# Fitting a nanobody to a CENP-V/GFA domain protein

The surface this nanobody covers is a patchwork of strands, loops and a short helix, with aromatic rings among charged and polar side chains. It belongs to a CENP-V/GFA domain-containing protein from Gammaproteobacteria.

Target: MSFHGSCLCGKITFAVTEFEPLVGHCHCTMCRKFHGAAFSTFADVKLANFKWLSGAALLKSYQASNNTIRQFCQHCGSSLTFCSSYNSQDNTIEIALAAFDDDINISPDAHIYTDTKVNWLKLNDGLPQYLQYRDSTQENK

Starting nanobody: QLQLVESGGGLVQAGGSMRLSCAASRNIKDAVVGWHRQAPGKQRELVAKIQGDDTNYADSVKGRFTISRDNTKNTVYLQMNSLKVEDTAVYYCAAFTSRRGDSYWGQGTQVTVSS

The two are predicted to dock like this:
Amino acid sequence: MSFHGSCLCGKITFAVTEFEPLVGHCHCTMCRKFHGAAFSTFADVKLANFKWLSGAALLKSYQASNNTIRQFCQHCGSSLTFCSSYNSQDNTIEIALAAFDDDINISPDAHIYTDTKVNWLKLNDGLPQYLQYRDSTQENK
Amino acid sequence: QLQLVESGGGLVQAGGSMRLSCAASRNIKDAVVGWHRQAPGKQRELVAKIQGDDTNYADSVKGRFTISRDNTKNTVYLQMNSLKVEDTAVYYCAAFTSRRGDSYWGQGTQVTVSS
Repeated sequence: MSFHGSCLCGKITFAVTEFEPLVGHCHCTMCRKFHGAAFSTFADVKLANFKWLSGAALLKSYQASNNTIRQFCQHCGSSLTFCSSYNSQDNTIEIALAAFDDDINISPDAHIYTDTKVNWLKLNDGLPQYLQYRDSTQENK
Repeated sequence: QLQLVESGGGLVQAGGSMRLSCAASRNIKDAVVGWHRQAPGKQRELVAKIQGDDTNYADSVKGRFTISRDNTKNTVYLQMNSLKVEDTAVYYCAAFTSRRGDSYWGQGTQVTVSS
């Protein structure tokens, strides 16, 4: 089974056959600014389970000062991927879940970096809310 | 899997100094590494973190604690000066590598500050 996604303009398309477990809603400032949103949601995918189907030449990369790389469509600006040195070592890529056009078979199980969550969004989904990364201090509900 | 081992804890008089070490089983150059502490009956709290050359500290320890990294030894340090009784806690090292929130934690080292 293959799950398909695309950027807003449709020029970049991709497919995923299987997701790695654990999906977090990340409220860190870099994720918020890169996506223009209250938080981002990425899932890990083994490179063997991921393919760019069209338009990969339109990908543009932003490398942050902490050596992480985020890719987006240079035509429409859609934020698509995240990769750290640890993704590279593990042969994985992180894919923005909001870019899938198909319904997918994985769900978020936590909020992370809620210490920089925007004040105008209230969370009521019952998921654990970690101030930093998993198993850091949880925020009171 | 990344393994982290803390060392250097123990008993110290108030006003004293102590250095904690966090040894990693593989390269942590690009990881976010944090020192957390948990006092009895309290939640674990972030004390200091380092990513590349960027450091951040809890207000309660600013000016007294310094986090540093030796990439040749895959080790992160917490230098603790001007220790107070309130700094008594188990200190944990943690590393963070992905947006899904995965973290790796050591087993902790006890720091006890006596007056």

Every structure and outcome here is computed, not measured. Numbering runs sequentially along each chain, without an antibody scheme. Each mutant edits the best design so far and is compared with it, so edited residues are always the binder's. CDR1, CDR2 and CDR3 are its binding loops.

## CDR1 and CDR3 at the target's tyrosines

Q: Does proline in place of Gly34 reduce predicted affinity?

A: Yes, sharply. This CDR1 glycine only grazes target Tyr133, and with proline no reliable binding pose emerges. Proline's restricted backbone may distort the binder here.

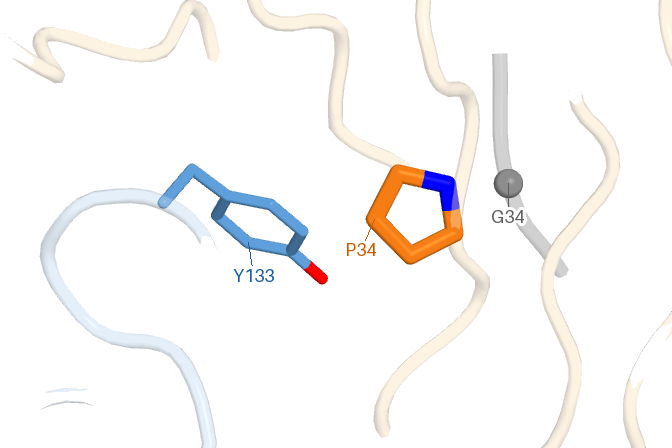
Proline in place of Gly34 near target Tyr133, with the old residue gray, the new one orange and the target blue. Here and below, any dashes link polar atoms that lie close in one sampled model; only those that persist from model to model count as bonds in the text.

Q: If built, would a mutant with asparagine in place of Lys29, glutamate in place of Asp30 and isoleucine in place of Phe96 bind better?

A: Probably not; it is predicted to fall far short. Beforehand, Lys29 brushes target Tyr86, Asp30 hydrogen-bonds to target Ser85, and Phe96 rests against target Ile112, Tyr113 and Tyr133. The mutant cannot be placed confidently, and no single edit can be blamed.

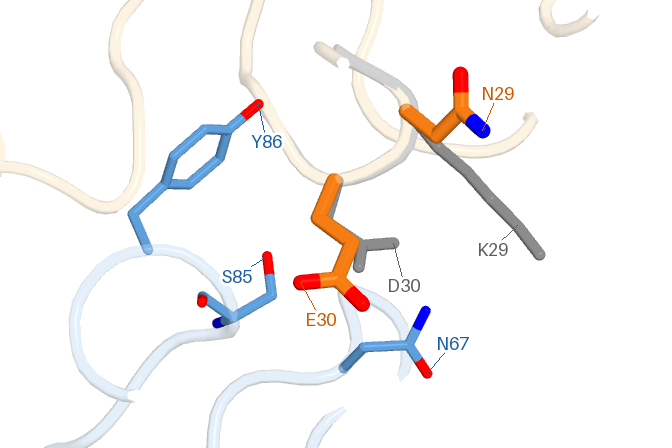
Glutamate in place of Asp30 and asparagine in place of Lys29, overlaid on the earlier pose near target Asn67, Ser85 and Tyr86.

## Along CDR3

Q: Glutamate in place of Asp102: good idea or bad?

A: Neither, really; predicted binding holds steady, and the starting design stays. Aspartate skims target Leu22 and Arg134, glutamate only the latter, so little seems at stake.

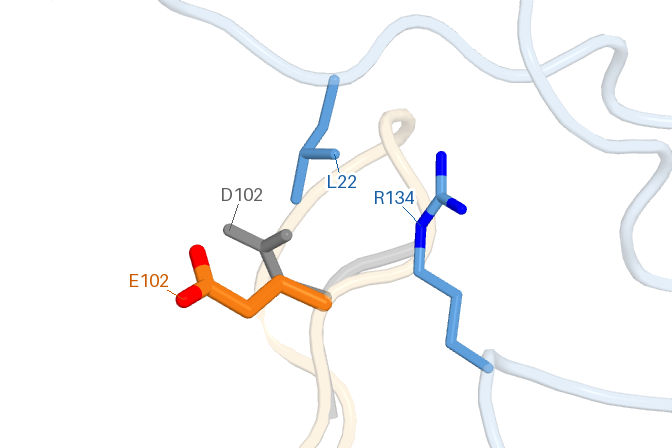
Glutamate in place of Asp102, near target Leu22 and Arg134.

Q: Is glutamine in place of Phe96 likely to improve, impair or maintain binding?

A: It likely improves it greatly, and the edit is kept. Glutamine gives up target Ile112 but still packs against target Tyr113 and Tyr133. It adds a hydrogen bond to target Tyr113 and, through its backbone, to target Tyr86. An amide can pair with a tyrosine hydroxyl as phenylalanine cannot, which may explain the gain.

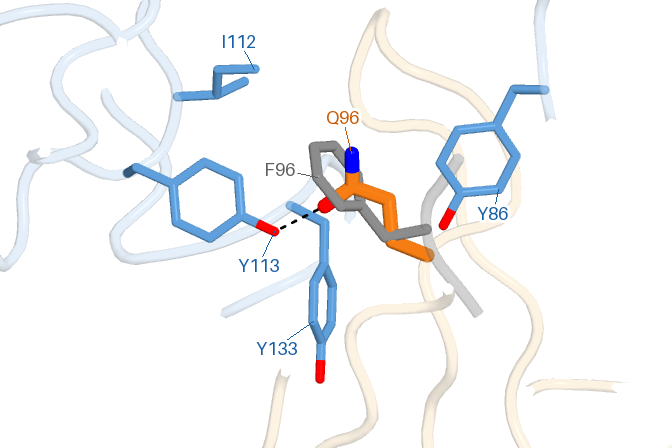
Glutamine in place of Phe96, near target Tyr86, Ile112, Tyr113 and Tyr133.

Q: Is methionine in place of Arg99 predicted to strengthen or weaken binding?

A: It is predicted to strengthen it, so this edit is kept too. Both side chains touch target Phe82 and Glu94, while contact shifts from target Cys26 to Tyr86. Neutral methionine probably suits this partly greasy patch and relieves repulsion from target Arg70.

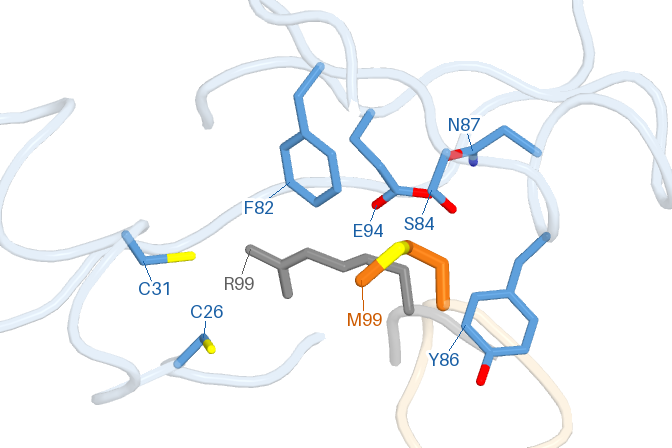
Methionine in place of Arg99, near target Cys26, Phe82, Tyr86 and Glu94.

Q: Do lysine in place of Gln96, tyrosine in place of Ser98 and leucine in place of Gly101 reduce predicted affinity?

A: Yes, severely, leaving no dependable pose. The edits affect Gln96's bond to target Tyr113, Ser98's light touch on target Tyr86 and Gly101's backbone pairing with target Arg134. Their combined bulk may crowd the loop.

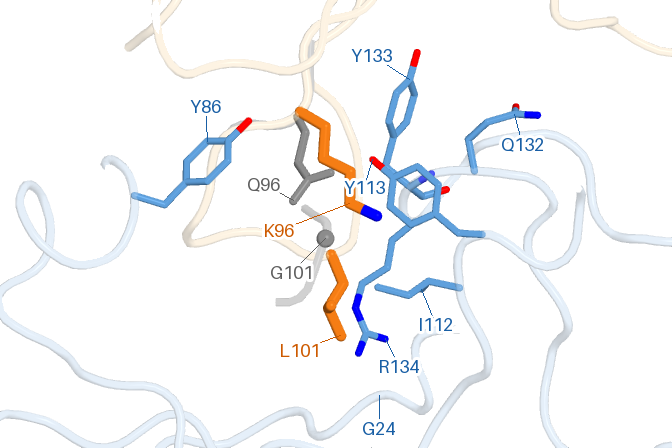
Leucine in place of Gly101 and lysine in place of Gln96, overlaid on the earlier pose near target Tyr113, Tyr133 and Arg134.

## Across the binding loops

Q: Would aspartate in place of Gly52 beat the best design so far?

A: Probably not; modelled binding weakens. This CDR2 glycine has no lasting contact, whereas aspartate hydrogen-bonds to target Ser65 and the backbone of target Asn66. However, binder Gln51 loses its bond to that asparagine and CDR1 contacts shift, possibly outweighing the gains.

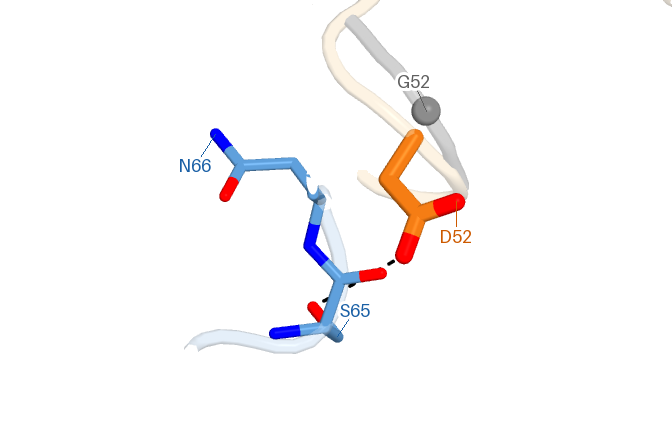
Aspartate in place of Gly52, near target Ser65 and Asn66.

Q: Phenylalanine in place of Arg100: good or bad for binding?

A: Neither; predicted binding is about level, and arginine stays. A salt bridge to target Asp44 gives way to packing against target Gly24, Cys26, Phe42, Glu94 and Ile112, apparently an even trade.

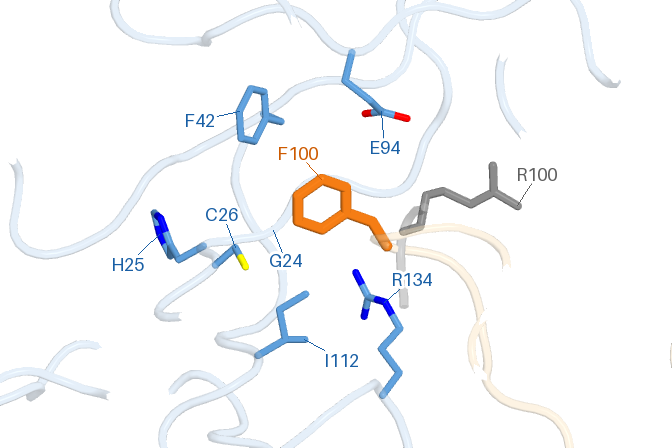
Phenylalanine in place of Arg100, near target Cys26, Phe42, Glu94 and Ile112.

Q: Should we expect aspartate in place of Arg26 to improve, impair or maintain binding?

A: It likely impairs it. Neither residue holds onto the target from this CDR1 position. Hydrogen bonds to target Ser85 and Tyr86 rearrange, but the contacts offer no clear explanation.

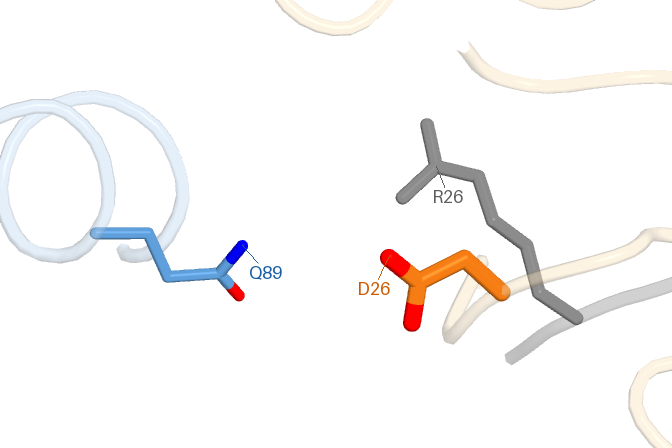
Aspartate in place of Arg26, near target Gln89.

Q: Do alanine in place of Gly34, isoleucine in place of Asp54 and proline in place of Arg100 strengthen or weaken binding?

A: They are predicted to weaken it. Alanine presses more closely on target Tyr133, and position 54 still only skims target Met30 and Ser65. Proline touches target Asp44 but cannot keep the salt bridge. Phenylalanine loses that bridge without penalty, so the cause remains open.

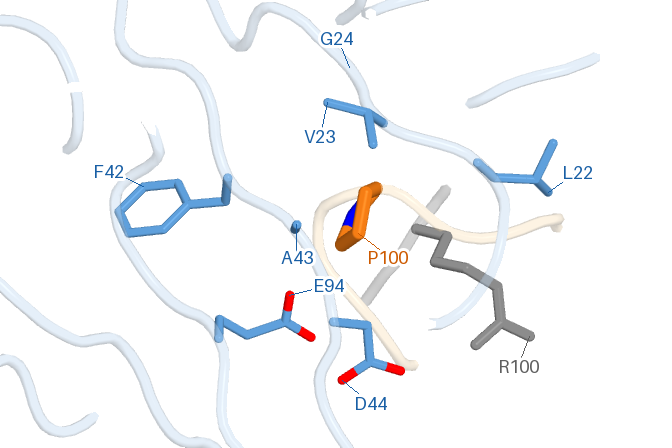
Proline in place of Arg100, near target Val23, Ala43, Asp44 and Glu94.

## Beside target Tyr133 and Arg134

Q: Does tryptophan in place of Gln96 reduce computed affinity?

A: Yes, greatly. Like phenylalanine, tryptophan lies against target Ile112, Tyr113 and Tyr133 without glutamine's hydrogen bonds to target Tyr113 and Tyr86. Aromatic packing seems a poor substitute here.

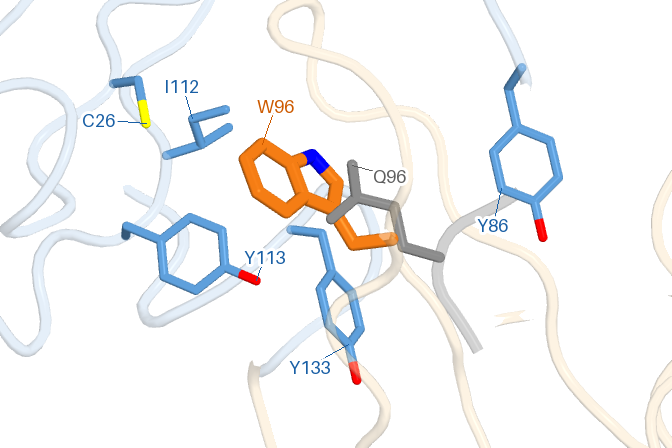
Tryptophan in place of Gln96, near target Tyr86, Ile112, Tyr113 and Tyr133.

Q: If built, would the mutant with arginine in place of Ser103 bind better?

A: Probably not; it is predicted to trail badly, with no convincing pose. Serine nestles against target Tyr133 and hydrogen-bonds to the backbone of target Arg134, in a space that may be too tight for arginine.

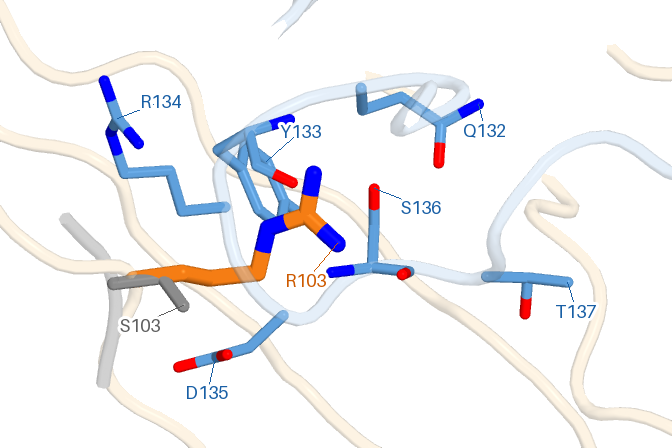
Arginine in place of Ser103, overlaid on the earlier pose near target Tyr133, Arg134 and Asp135.

Q: Glutamine in place of Ser103: good idea or bad?

A: Bad; predicted binding drops steeply. Serine's fit against target Tyr133 and Arg134 again gives way to an uncertain pose. Since glutamine is neutral, size looks a likelier problem than charge.

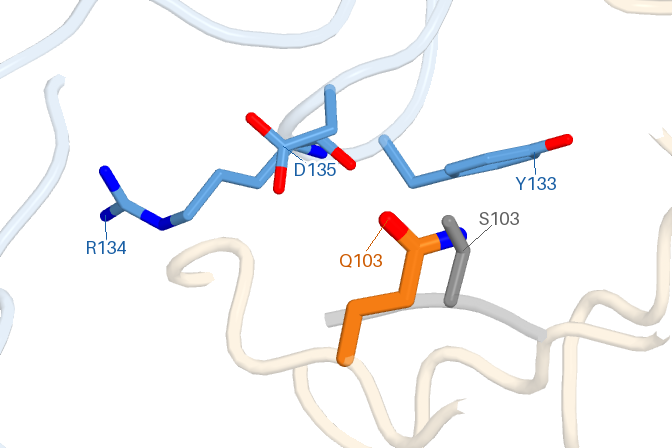
Glutamine in place of Ser103, near target Tyr133, Arg134 and Asp135.

## CDR2 together with CDR3

Q: Would isoleucine in place of Gln51, phenylalanine in place of Gln96 and alanine in place of Gly101 improve, impair or maintain binding?

A: They likely impair it heavily. Isoleucine loses the hydrogen bond to target Asn66, and phenylalanine those to target Tyr113 and Tyr86. Alanine trades backbone pairing with target Arg134 for packing. The earlier comparison at position 96 makes phenylalanine a suspect, though the others may contribute.

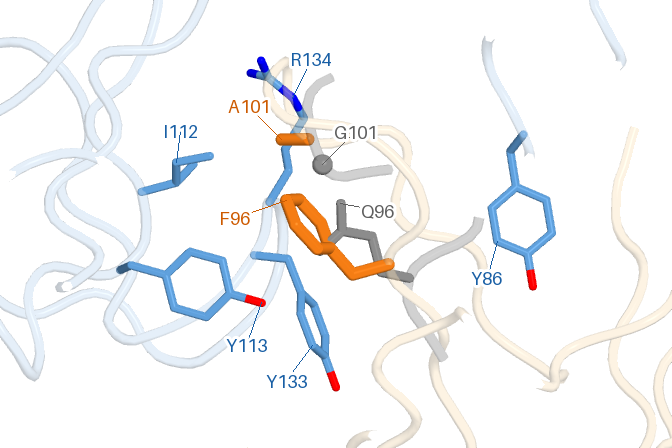
Phenylalanine in place of Gln96 and alanine in place of Gly101, near target Ile112, Tyr113, Tyr133 and Arg134.

Q: Do aspartate in place of Gly52, glutamine in place of Arg100 and alanine in place of Ser103 strengthen or weaken binding?

A: They are predicted to strengthen it, and all three carry forward. Aspartate gains a hydrogen bond to target Asn67. Glutamine exchanges the salt bridge for hydrogen bonds to target Glu94 and Arg134 and the backbones of target Gly24 and Phe42. Alanine stays against target Tyr133 and pairs backbones with target Arg134. No edit earns sole credit, and the aspartate is unfavorable when tried alone.

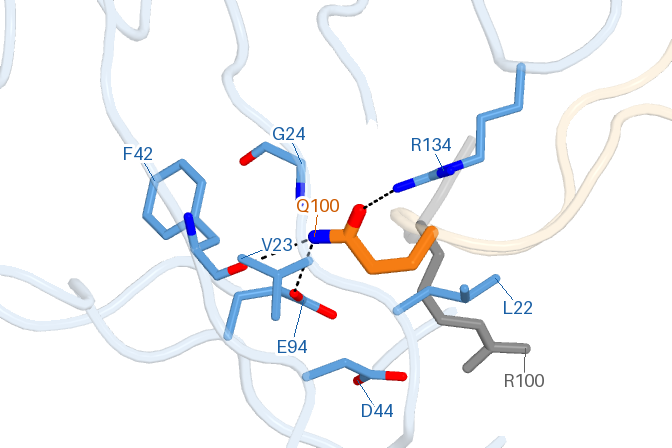
Glutamine in place of Arg100, near target Gly24, Phe42, Asp44, Glu94 and Arg134.

## From the target's tyrosines to its strands

Q: Does isoleucine in place of Val32 reduce predicted affinity?

A: Yes, it does. This CDR1 valine leans on target Tyr133, while isoleucine meets target Tyr86 instead. Binder Arg44 also loses its bond to target Asp135's backbone, suggesting that the extra bulk shifts the fit.

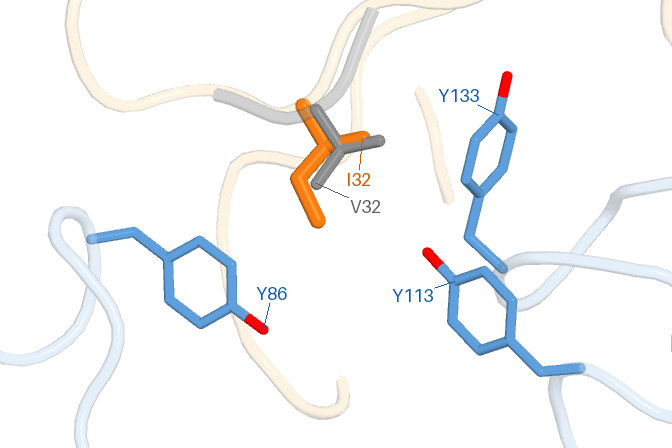
Isoleucine in place of Val32, near target Tyr86, Tyr113 and Tyr133.

Q: Would asparagine in place of Gln100 beat the best design so far?

A: Probably not; they are predicted to be even, so glutamine stays. The shorter amide bonds to target Asp44 rather than Glu94 but still reaches the backbones of target Gly24 and Phe42, which may suffice.

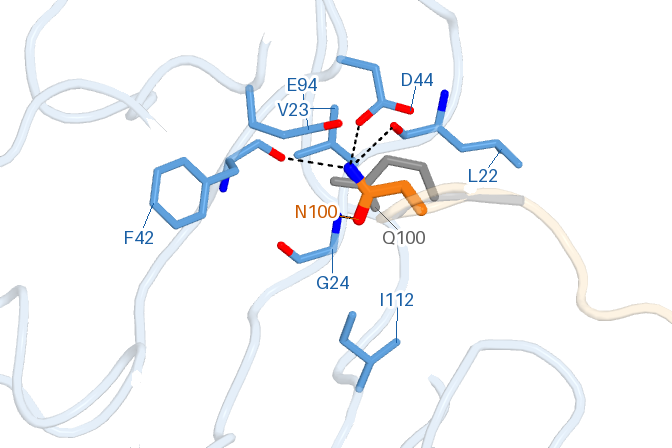
Asparagine in place of Gln100, near target Gly24, Phe42, Asp44 and Glu94.

Q: Glutamate in place of Gln51, glycine in place of Ser98 and asparagine in place of Gln100: good idea or bad?

A: Bad; computed binding drops. Glutamate keeps the hydrogen bond to target Asn66 but loses that to target Ser84, and glycine no longer brushes target Tyr86. Asparagine retains its bonds to the target's backbone and is harmless alone, so suspicion falls on the other edits or the combination.

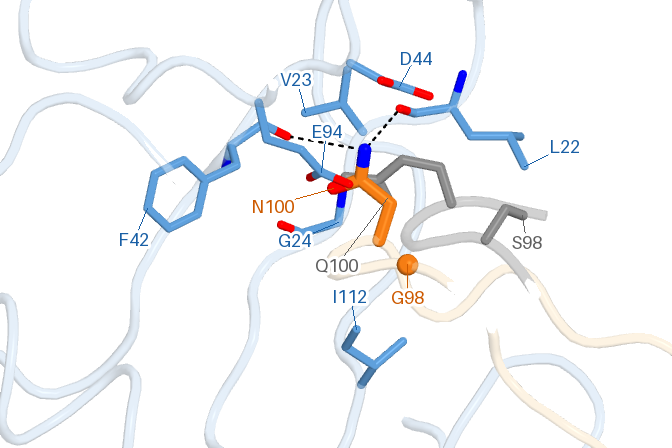
Asparagine in place of Gln100 and glycine in place of Ser98, with target Leu22, Val23, Gly24 and Phe42.

## The whole interface

The best design overall carries Asp52, Gln96, Met99, Gln100 and Ala103. Its interface is confidently modelled, and its predicted binding is far better than the starting nanobody's.

Final sequence: QLQLVESGGGLVQAGGSMRLSCAASRNIKDAVVGWHRQAPGKQRELVAKIQDDDTNYADSVKGRFTISRDNTKNTVYLQMNSLKVEDTAVYYCAAQTSMQGDAYWGQGTQVTVSS

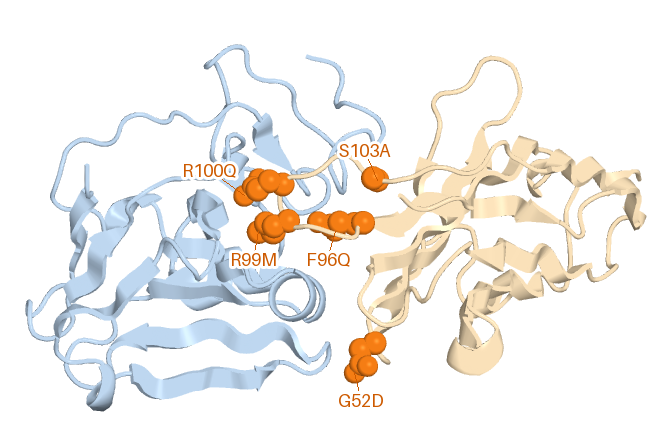
The final complex, with the target pale blue, the binder pale orange and side chains changed from the start as orange spheres.

The predictions favor an interface carried by the binder's CDR3: glutamine at 96 to hydrogen-bond with target Tyr113, uncharged methionine at 99 against target Phe82, and small alanine or serine at 103 beside target Tyr133. Position 100 is more tolerant, with either amide able to reach the target's backbone. In support, binder Val32 and framework His36 meet target Tyr133, while binder Gln51, Asp52 and Asp54 offer polar partners to target Ser65 through Asn67.

The predictions disfavor aromatic rings at binder position 96, long side chains at 103, proline at 34, isoleucine at 32 and aspartate at 26. Aspartate at 52 fares well only in combination, so a new contact is best judged alongside whatever it displaces.